The target was a ferritin from Francisellaceae: MISKRLLYALNDQFNYELESANIYLAMAGYTADLGLGGFTNWFMAQYEEELFHAKKIMKFISDKNGRIEVKSVAAPQNNFNSLLEVFQATLVHKQEVSTRFYDLMNIALEEKEHSTKSFLQWFIDEQVEEATVGDMINKIKFVKDSGLYLLDQEAAKRNFNAPSL

The starting design was a minibinder of 86 residues: SRLRRNLRKLEDLLKKFPKNPDALKKFIKFFKENFGNEAFSKILERNARRINSTSDPFERYRLFKQFKFTFKFIAKELLEEEEEEQ

In silico complex, binder last:
């Protein structure tokens, strides 16, 4: 039922979510090295979210009688010049993810593939988090180095509870 | 401004793709040499490598559209940063 075009695009997104997980894991490693346990928690939560996204896409592909192809992914950046740079990279990456899901939705709409359209809506609805990252960037700029501990305590409160696949 | 001039040069390079397959390599080199943001450079470089390693022409063009949007977003962030520093 699902087209070869949609299958390739969904598989590409599956691998992109794995790459995204590695990106956030590297960011968690960087903040841990700085002694910022709250920000480390924040990026570990994001890491878990990306793994969940990959599993969700894999399940959908399998439900449509397709098969994922696991590909090599680029090594993420491990060294950053500042926490601000980490969050700027995060903001750009989240925008890139949003654009990718809108593009996938457009393919599904062009092909009138209603099950894929319905499946993708969950990801579209999930993409509101960019404002939260933007707010953190603004806070980091405002407090500079002297206030990072307070922002770290705020970041420590983040949780990810995986919903059902 | 120097930032705006450099961004326009990058936009001109993007117009040469896909006719000039080296345009993305030149884009990345120029970005790395003229912009002081390693994280943005790595994002764009990763995406350019993905485009160049994709053989399906439809998927390559889809990835290139994504690259342009990511660059536009990065450019917006850099311009906002310049304005805040004034």
């Amino acid at each position: 039922m699902i087209s070869k075009r949609l299958l390739y695009a969904l598989n590409d997104q599956f691998n992109y979510e794995l790459e995204s997980a590695n990106i956030y894991l590297a960011m968690a490693g960087y903040t841990a090295d700085l002694g910022l346990g709250g920000f480390t928690n924040w990026f570990m939560a994001q890491y878990e979210e990306e793994l969940f996204h990959a599993k969700k896409i894999m399940k959908f592909i399998s439900d449509k009688n397709g098969r994922i192809e696991v590909k090599s992914v680029a090594a993420p950046q491990n060294n950053f010049n500042s926490l601000l740079e980490v969050f700027q990279a995060t903001l750009v990456h989240k925008q890139e993810v949003s654009t990718r899901f809108y593009d996938l939705m457009n393919i599904a709409l062009e092909e009138k593939e209603h099950s894929t359209k319905s499946f993708l809506q969950w990801f579209i609805d999930e993409q509101v988090e960019e404002a939260t990252v933007g707010d953190m960037i603004n806070k980091i700029k405002f407090v500079k180095d002297s206030g990072l501990y307070l922002l770290d305590q705020e970041a420590a409160k983040r949780n990810f509870n995986a919903p059902s696949l | 401004s120097r930032l705006r001039r450099n961004l326009r040069k990058l936009e001109d390079l993007l117009k040469k793709f896909p006719k000039n397959p080296d345009a993305l390599k030149k884009f990345i080199k120029f970005f790395k040499e003229n912009f002081g943001n390693e994280a943005f450079s790595k994002i764009l470089e990763r995406n350019a490598r993905r485009i160049n390693s994709t053989s399906d022409p439809f998927e390559r063009y889809r990835l290139f559209k994504q690259f342009k949007f990511t660059f536009k977003f990065i450019a917006k962030e850099l311009l906002e940063e310049e304005e805040e520093e004034q």

The site lay mostly on ferritin's helices, where a hydrophobic patch (A89, L91, V92) sat among charged residues (E19, E85, E96, R100, D103). Binder helices 3 and 4 covered the patch with F40, I43, F73 and I74, while binder R46, R50 and R62 paired with nearby carboxylates.

All structures and binding effects described here were computed, not measured. Each mutant was made from, and compared with, the incumbent, the best design so far.

## Mutant 1: E59M

The first mutation examined was E59M, and predicted binding was greatly diminished by it. E59, on binder helix 4, had no steady partner on ferritin, yet with methionine there the binder could not be placed reliably. The contacts did not explain the loss, and the mutation was dropped.

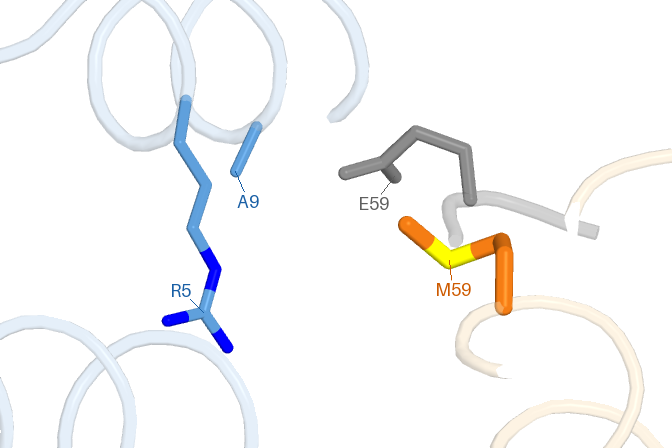
E59M near target R5 and A9, with the old side chain gray, the new one orange and target residues blue. In every panel, a dashed line is a polar contact in that particular model; the text goes by what most predictions agree on, which may be fewer bonds.

## Mutant 2: E81Q

When the binder took on E81Q, the result was a loss of predicted binding. E81, on helix 4, had hydrogen-bonded to target Q88. Glutamine can also form such bonds, but no dependable complex emerged, suggesting that the negative charge mattered. Glutamate stayed.

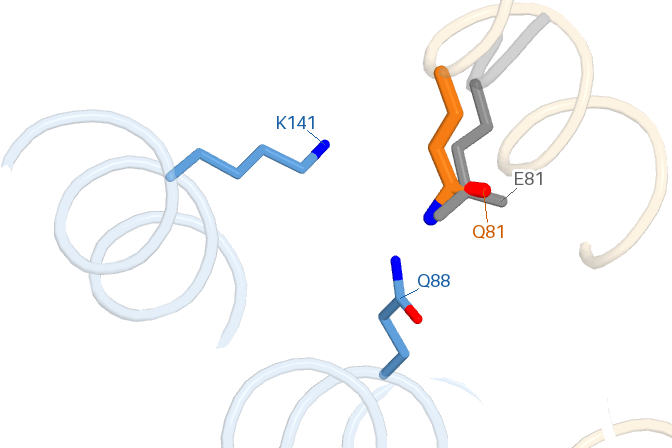
E81Q with target Q88 and K141.

## Mutant 3: F40L, R50G, F58Y

Introducing F40L, R50G and F58Y sharply lowered modelled binding. On helix 3, F40 had rested against target Q88 and V92, and R50 had paired with target E19. On helix 4, F58 had met target R5. The mutant's placement was uncertain, and it was discarded. Lost packing, a lost charge or glycine's weak helix propensity could each have contributed.

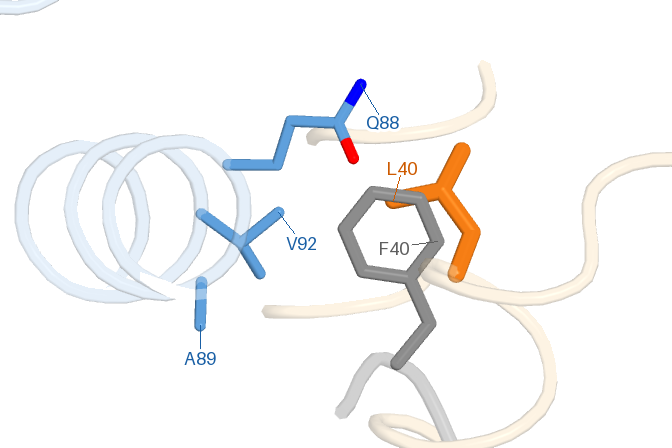
F40L with target Q88, A89 and V92.

## Mutant 4: R50Y, R62L, F69A

For predicted binding, combining R50Y, R62L and F69A was very harmful. The arginines had formed salt bridges to target E19 and D103, respectively, and the F69 ring on helix 4 had covered target Q95 and T99. Removing both charges and the ring left no convincing complex, though no single mutation could be blamed. None was kept.

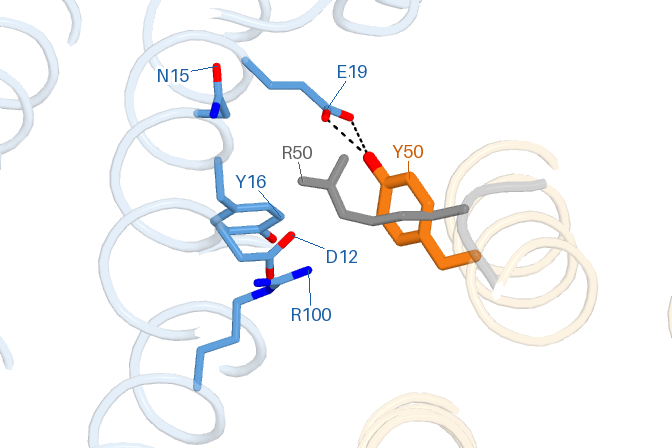
R50Y with target D12, Y16, E19 and R100.

## Mutant 5: E38P, R60K, E77I

With E38P, R60K and E77I, expected affinity increased. P38, on helix 3, grazed target Q77, N81 and E85 as glutamate had, and position 60 stayed without a steady partner. On helix 4, E77 had brushed target L91, whereas I77 also brushed Q88 and V92. A nonpolar residue may have suited this edge of the patch, but its effect was not isolated. The triple mutant became the incumbent.

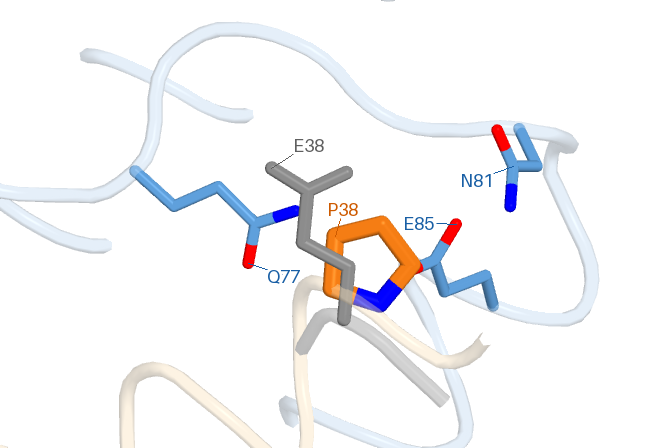
E38P with target Q77, N81 and E85.

## Mutant 6: A39E

The A39E mutant showed greatly reduced binding in the prediction. A39, on helix 3, had nestled against target F80 and E85, its backbone hydrogen-bonding to target Q77 and E85. Glutamate, which gave no reliable placement, was probably too long for this spot and repelled by target E85. It was rejected.

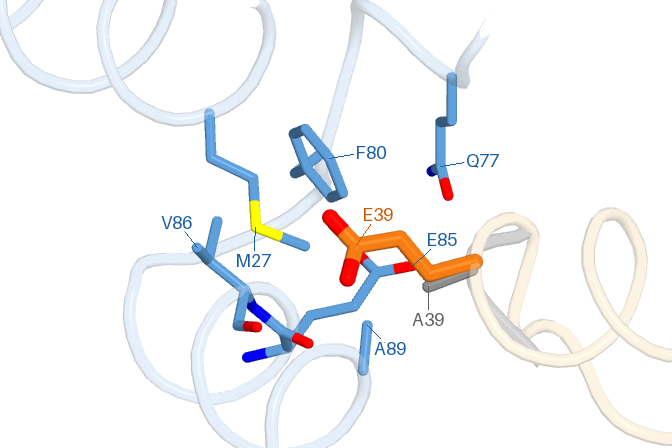
A39E laid onto the earlier design's pose, near target Q77, F80, E85 and A89.

## Mutant 7: F40I, R46S, Q66L

Next, F40I, R46S and Q66L were examined together, and computed binding was severely diminished. F40 had lain against target Q88 and V92, R46 had bridged target E19 and E96, and Q66, on helix 4, had hydrogen-bonded to target D103. Serine and leucine could not reproduce those polar links, which may explain the lack of a well-defined complex, though the three effects were inseparable. The incumbent stood.

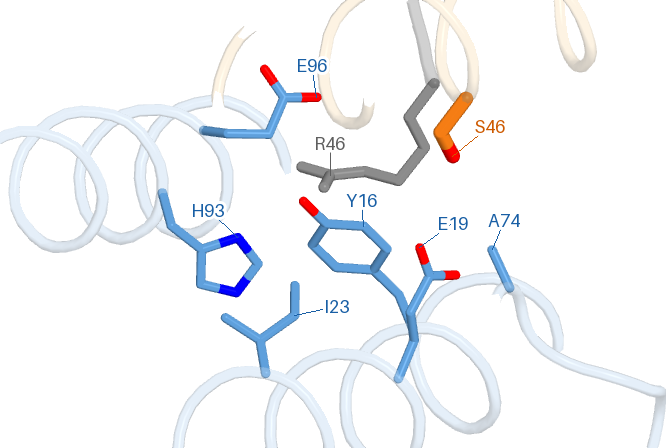
R46S with target E19, I23, A74 and E96.

## Mutant 8: K42S

When the binder took on K42S, the result was an improvement in predicted binding. K42, on helix 3, had only skimmed target loop residues A75, P76 and Q77. Serine settled against Q77, and elsewhere binder E81 gained a salt bridge to target K141. The shorter side chain perhaps fitted the loop more easily. This mutant became the incumbent.

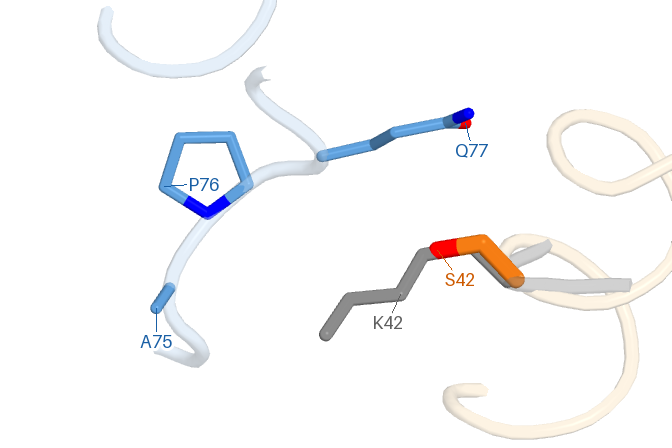
K42S with target A75, P76 and Q77.

## Mutant 9: F73I

Introducing F73I lowered modelled binding steeply. The F73 ring, on helix 4, had spanned target L91, V92 and Q95, and with isoleucine no trustworthy arrangement was found. Hydrophobicity alone was apparently insufficient, and the β-branched shape may have fitted poorly. Phenylalanine stayed.

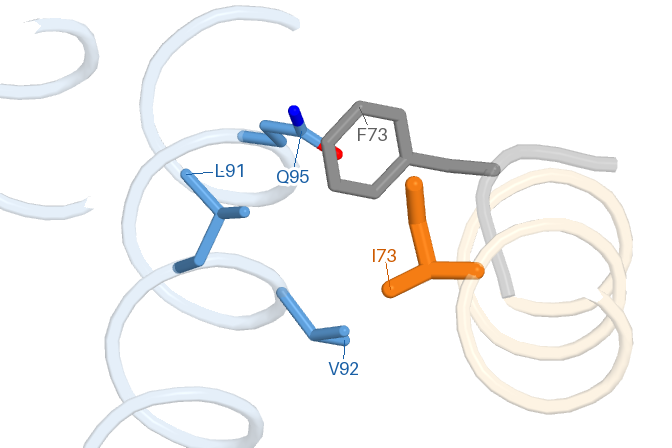
F73I with target L91, V92 and Q95.

## Mutant 10: F73D

For computed binding, F73D was very harmful. The binder adopted a different pose, in which residue 73 left target L91, V92 and Q95, hydrogen-bonded to target Y8 and paired with target K71, close to the like charge of target E69. A carboxylate was probably too costly to bury at the original patch. It was not retained.

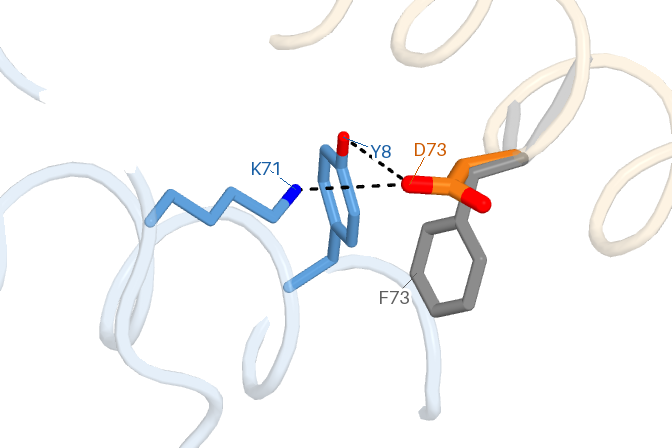
F73D with target Y8 and K71, the old binder laid onto the new pose.

## Mutant 11: A39S, Q66I

With A39S and Q66I, expected affinity increased greatly. S39 kept the backbone hydrogen bond to target E85 and added side-chain bonds to target Q77 and E85, as a small hydroxyl can in a tight space. I66 gave up glutamine's bond to the backbone of target E96 but still lay against E96 and R100, whose side chains have nonpolar stems.

Elsewhere, binder K65 gained a salt bridge to target D103, while binder S42 and E81 lost their links to target Q77 and K141, respectively. Neither mutation could be credited alone, and both entered the incumbent.

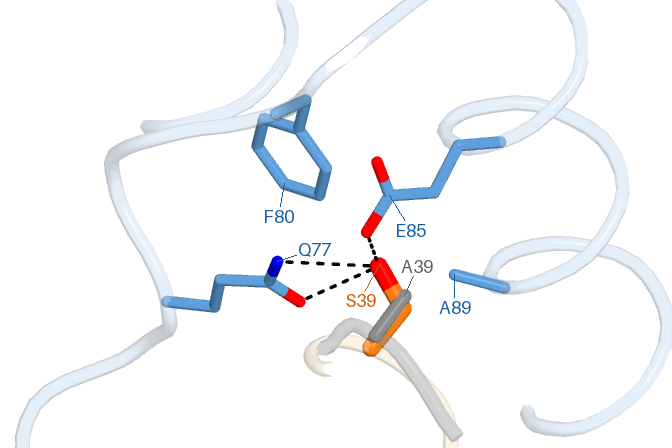
A39S with target Q77, F80, E85 and A89.

## Mutant 12: K32R, G36D, E59M

The mutant carrying K32R, G36D and E59M showed much weaker predicted binding and was set aside. It had no clear docking position. K32, on helix 2, and G36, in a loop, had lacked steady partners, whereas E59 by now leaned on target Y8, near target D12. Its earlier failure alone made E59M the likeliest cause.

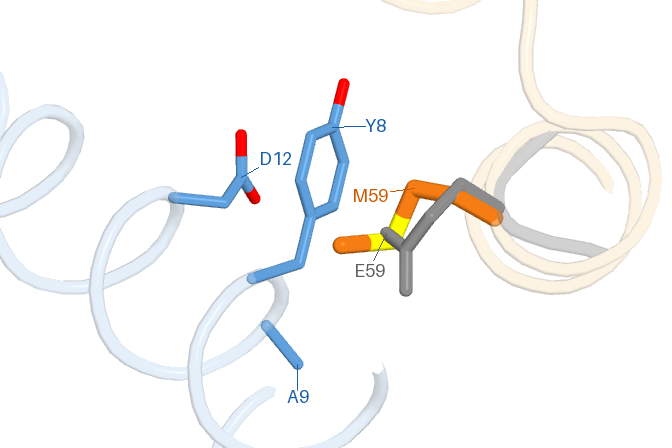
E59M laid onto the earlier design's pose, with target Y8, A9 and D12.

## Mutant 13: K65R

Here K65R was examined, and modelled binding was essentially unaffected. Both residues reached from helix 4 to form a salt bridge with target D103, so either positive group seemed to serve. The incumbent kept lysine.

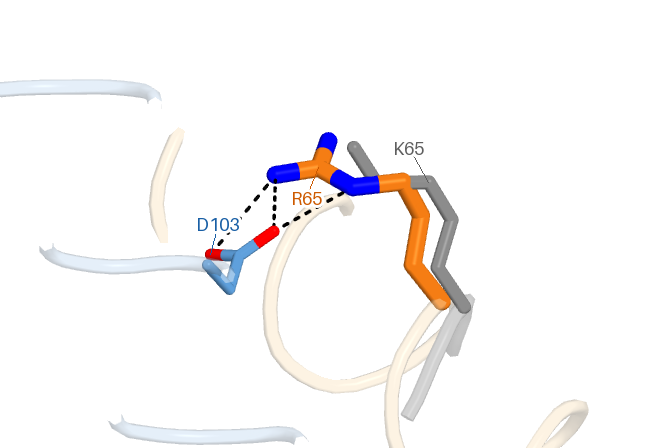
K65R with target D103.

## Mutant 14: I66N

When the binder took on I66N, the result was a large loss of predicted binding. Asparagine lay against target T99 instead of E96 and R100. Since both isoleucine and glutamine had reached that pair, lost packing seemed a better explanation than polarity alone. Isoleucine stayed.

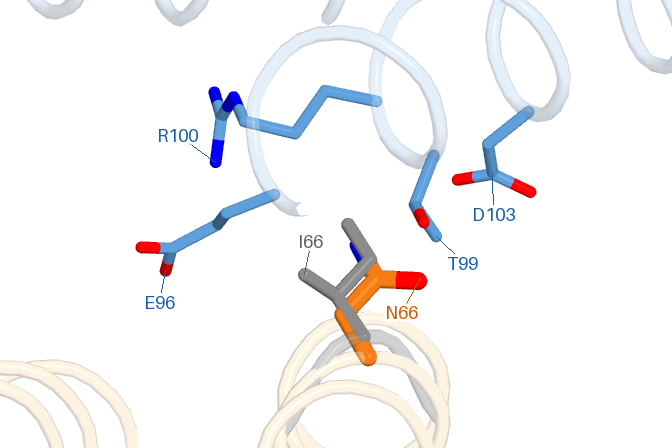
I66N with target E96, T99, R100 and D103.

## Mutant 15: G36D

Introducing G36D left computed binding about intact. Neither residue at this loop position touched ferritin steadily, although binder R50 exchanged its salt bridge to target D12 for contact with target Y16. The mutation was not adopted, but now seemed an unlikely cause of the loss in mutant 12.

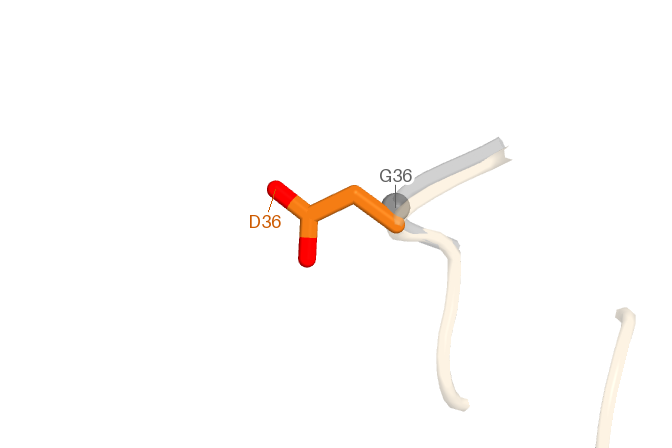
G36D, with no target residue close enough to be drawn.

## Mutant 16: F73N

For predicted binding, F73N was largely inconsequential. Asparagine lost the ring's contacts with target L91 and V92 but kept Q95. Meanwhile, binder R50 left target D12 to touch Y16 and pair with E96, perhaps compensating. A neutral side chain without β-branching could apparently serve where isoleucine and aspartate had not. The incumbent retained F73.

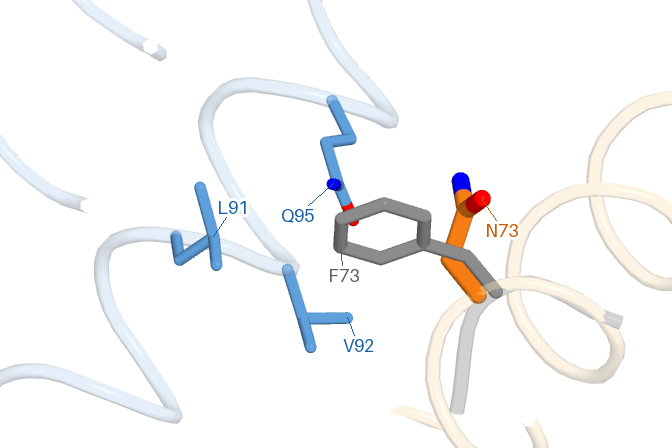
F73N with target L91, V92 and Q95.

## Mutant 17: N47I, K65R

With N47I and K65R, expected affinity decreased. On helix 3, I47 merely touched target E96, to which N47 had hydrogen-bonded. Binder T70 also lost its bond to that glutamate, although binder R46 gained a salt bridge to it. R65 still paired with target D103 and had been neutral alone, which implicated N47I. Both mutations were dropped.

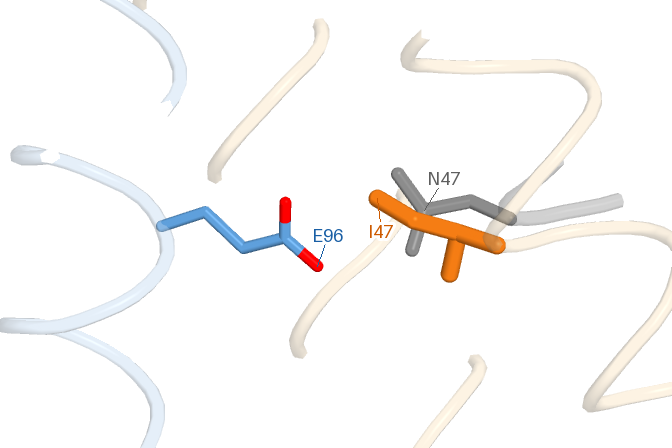
N47I with target E96.

## Mutant 18: N47I, E59M, F73N

The mutant combining N47I, E59M and F73N showed greatly reduced modelled binding. The pose shifted, binder positions 47 and 70 lost their hydrogen bonds to target E96, M59 left target Y8, and N73 held only target Q95. Binder R46 again gained a bridge to target E96. Earlier results pointed to E59M and N47I, though their shares were unknown. The incumbent stood.

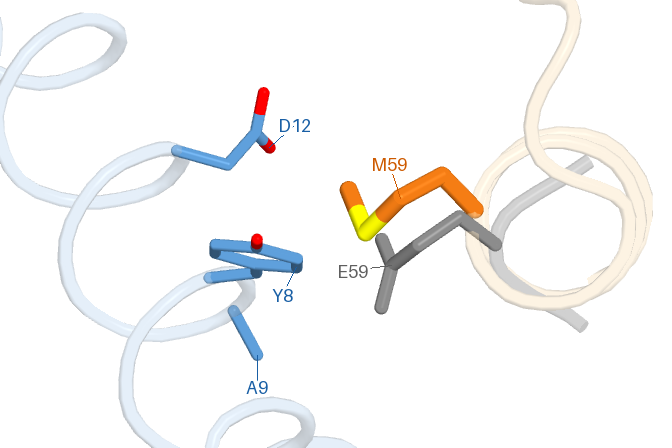
E59M with target Y8, A9 and D12.

## What this ferritin wanted

The best design was mutant 11, which carried E38P, A39S, K42S, R60K, Q66I and E77I. It had a confidently modelled interface and far better predicted binding than the start.

Its sequence was: SRLRRNLRKLEDLLKKFPKNPDALKKFIKFFKENFGNPSFSSILERNARRINSTSDPFEKYRLFKIFKFTFKFIAKILLEEEEEEQ

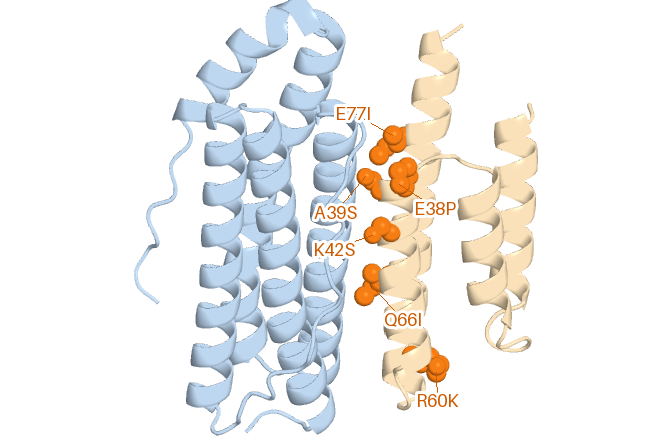
The final complex, with the target pale blue, the binder pale orange and side chains that differ from the start as orange spheres.

The predictions favored a nonpolar core of binder F40, I43, F73 and I74 around target V92, extended by F69 on target T99 and I66 on target E96 and R100. Around it, they favored positive residues at binder positions 46, 50, 62 and 65, facing target D12, E19 and D103, and hydrogen-bonding residues at 47 and 70 for target E96. Many of these positions were never varied alone. Near target Q77 and E85, small side chains were preferred, with serine at binder positions 39 and 42, and glutamate was best kept at binder positions 59 and 81.

The predictions argued against acidic residues at binder positions 39 and 73, methionine at 59, asparagine at 66, and isoleucine at 73 and probably at 47. Position 73 nevertheless accepted asparagine, suggesting that shape and lack of charge counted for more there than hydrophobicity.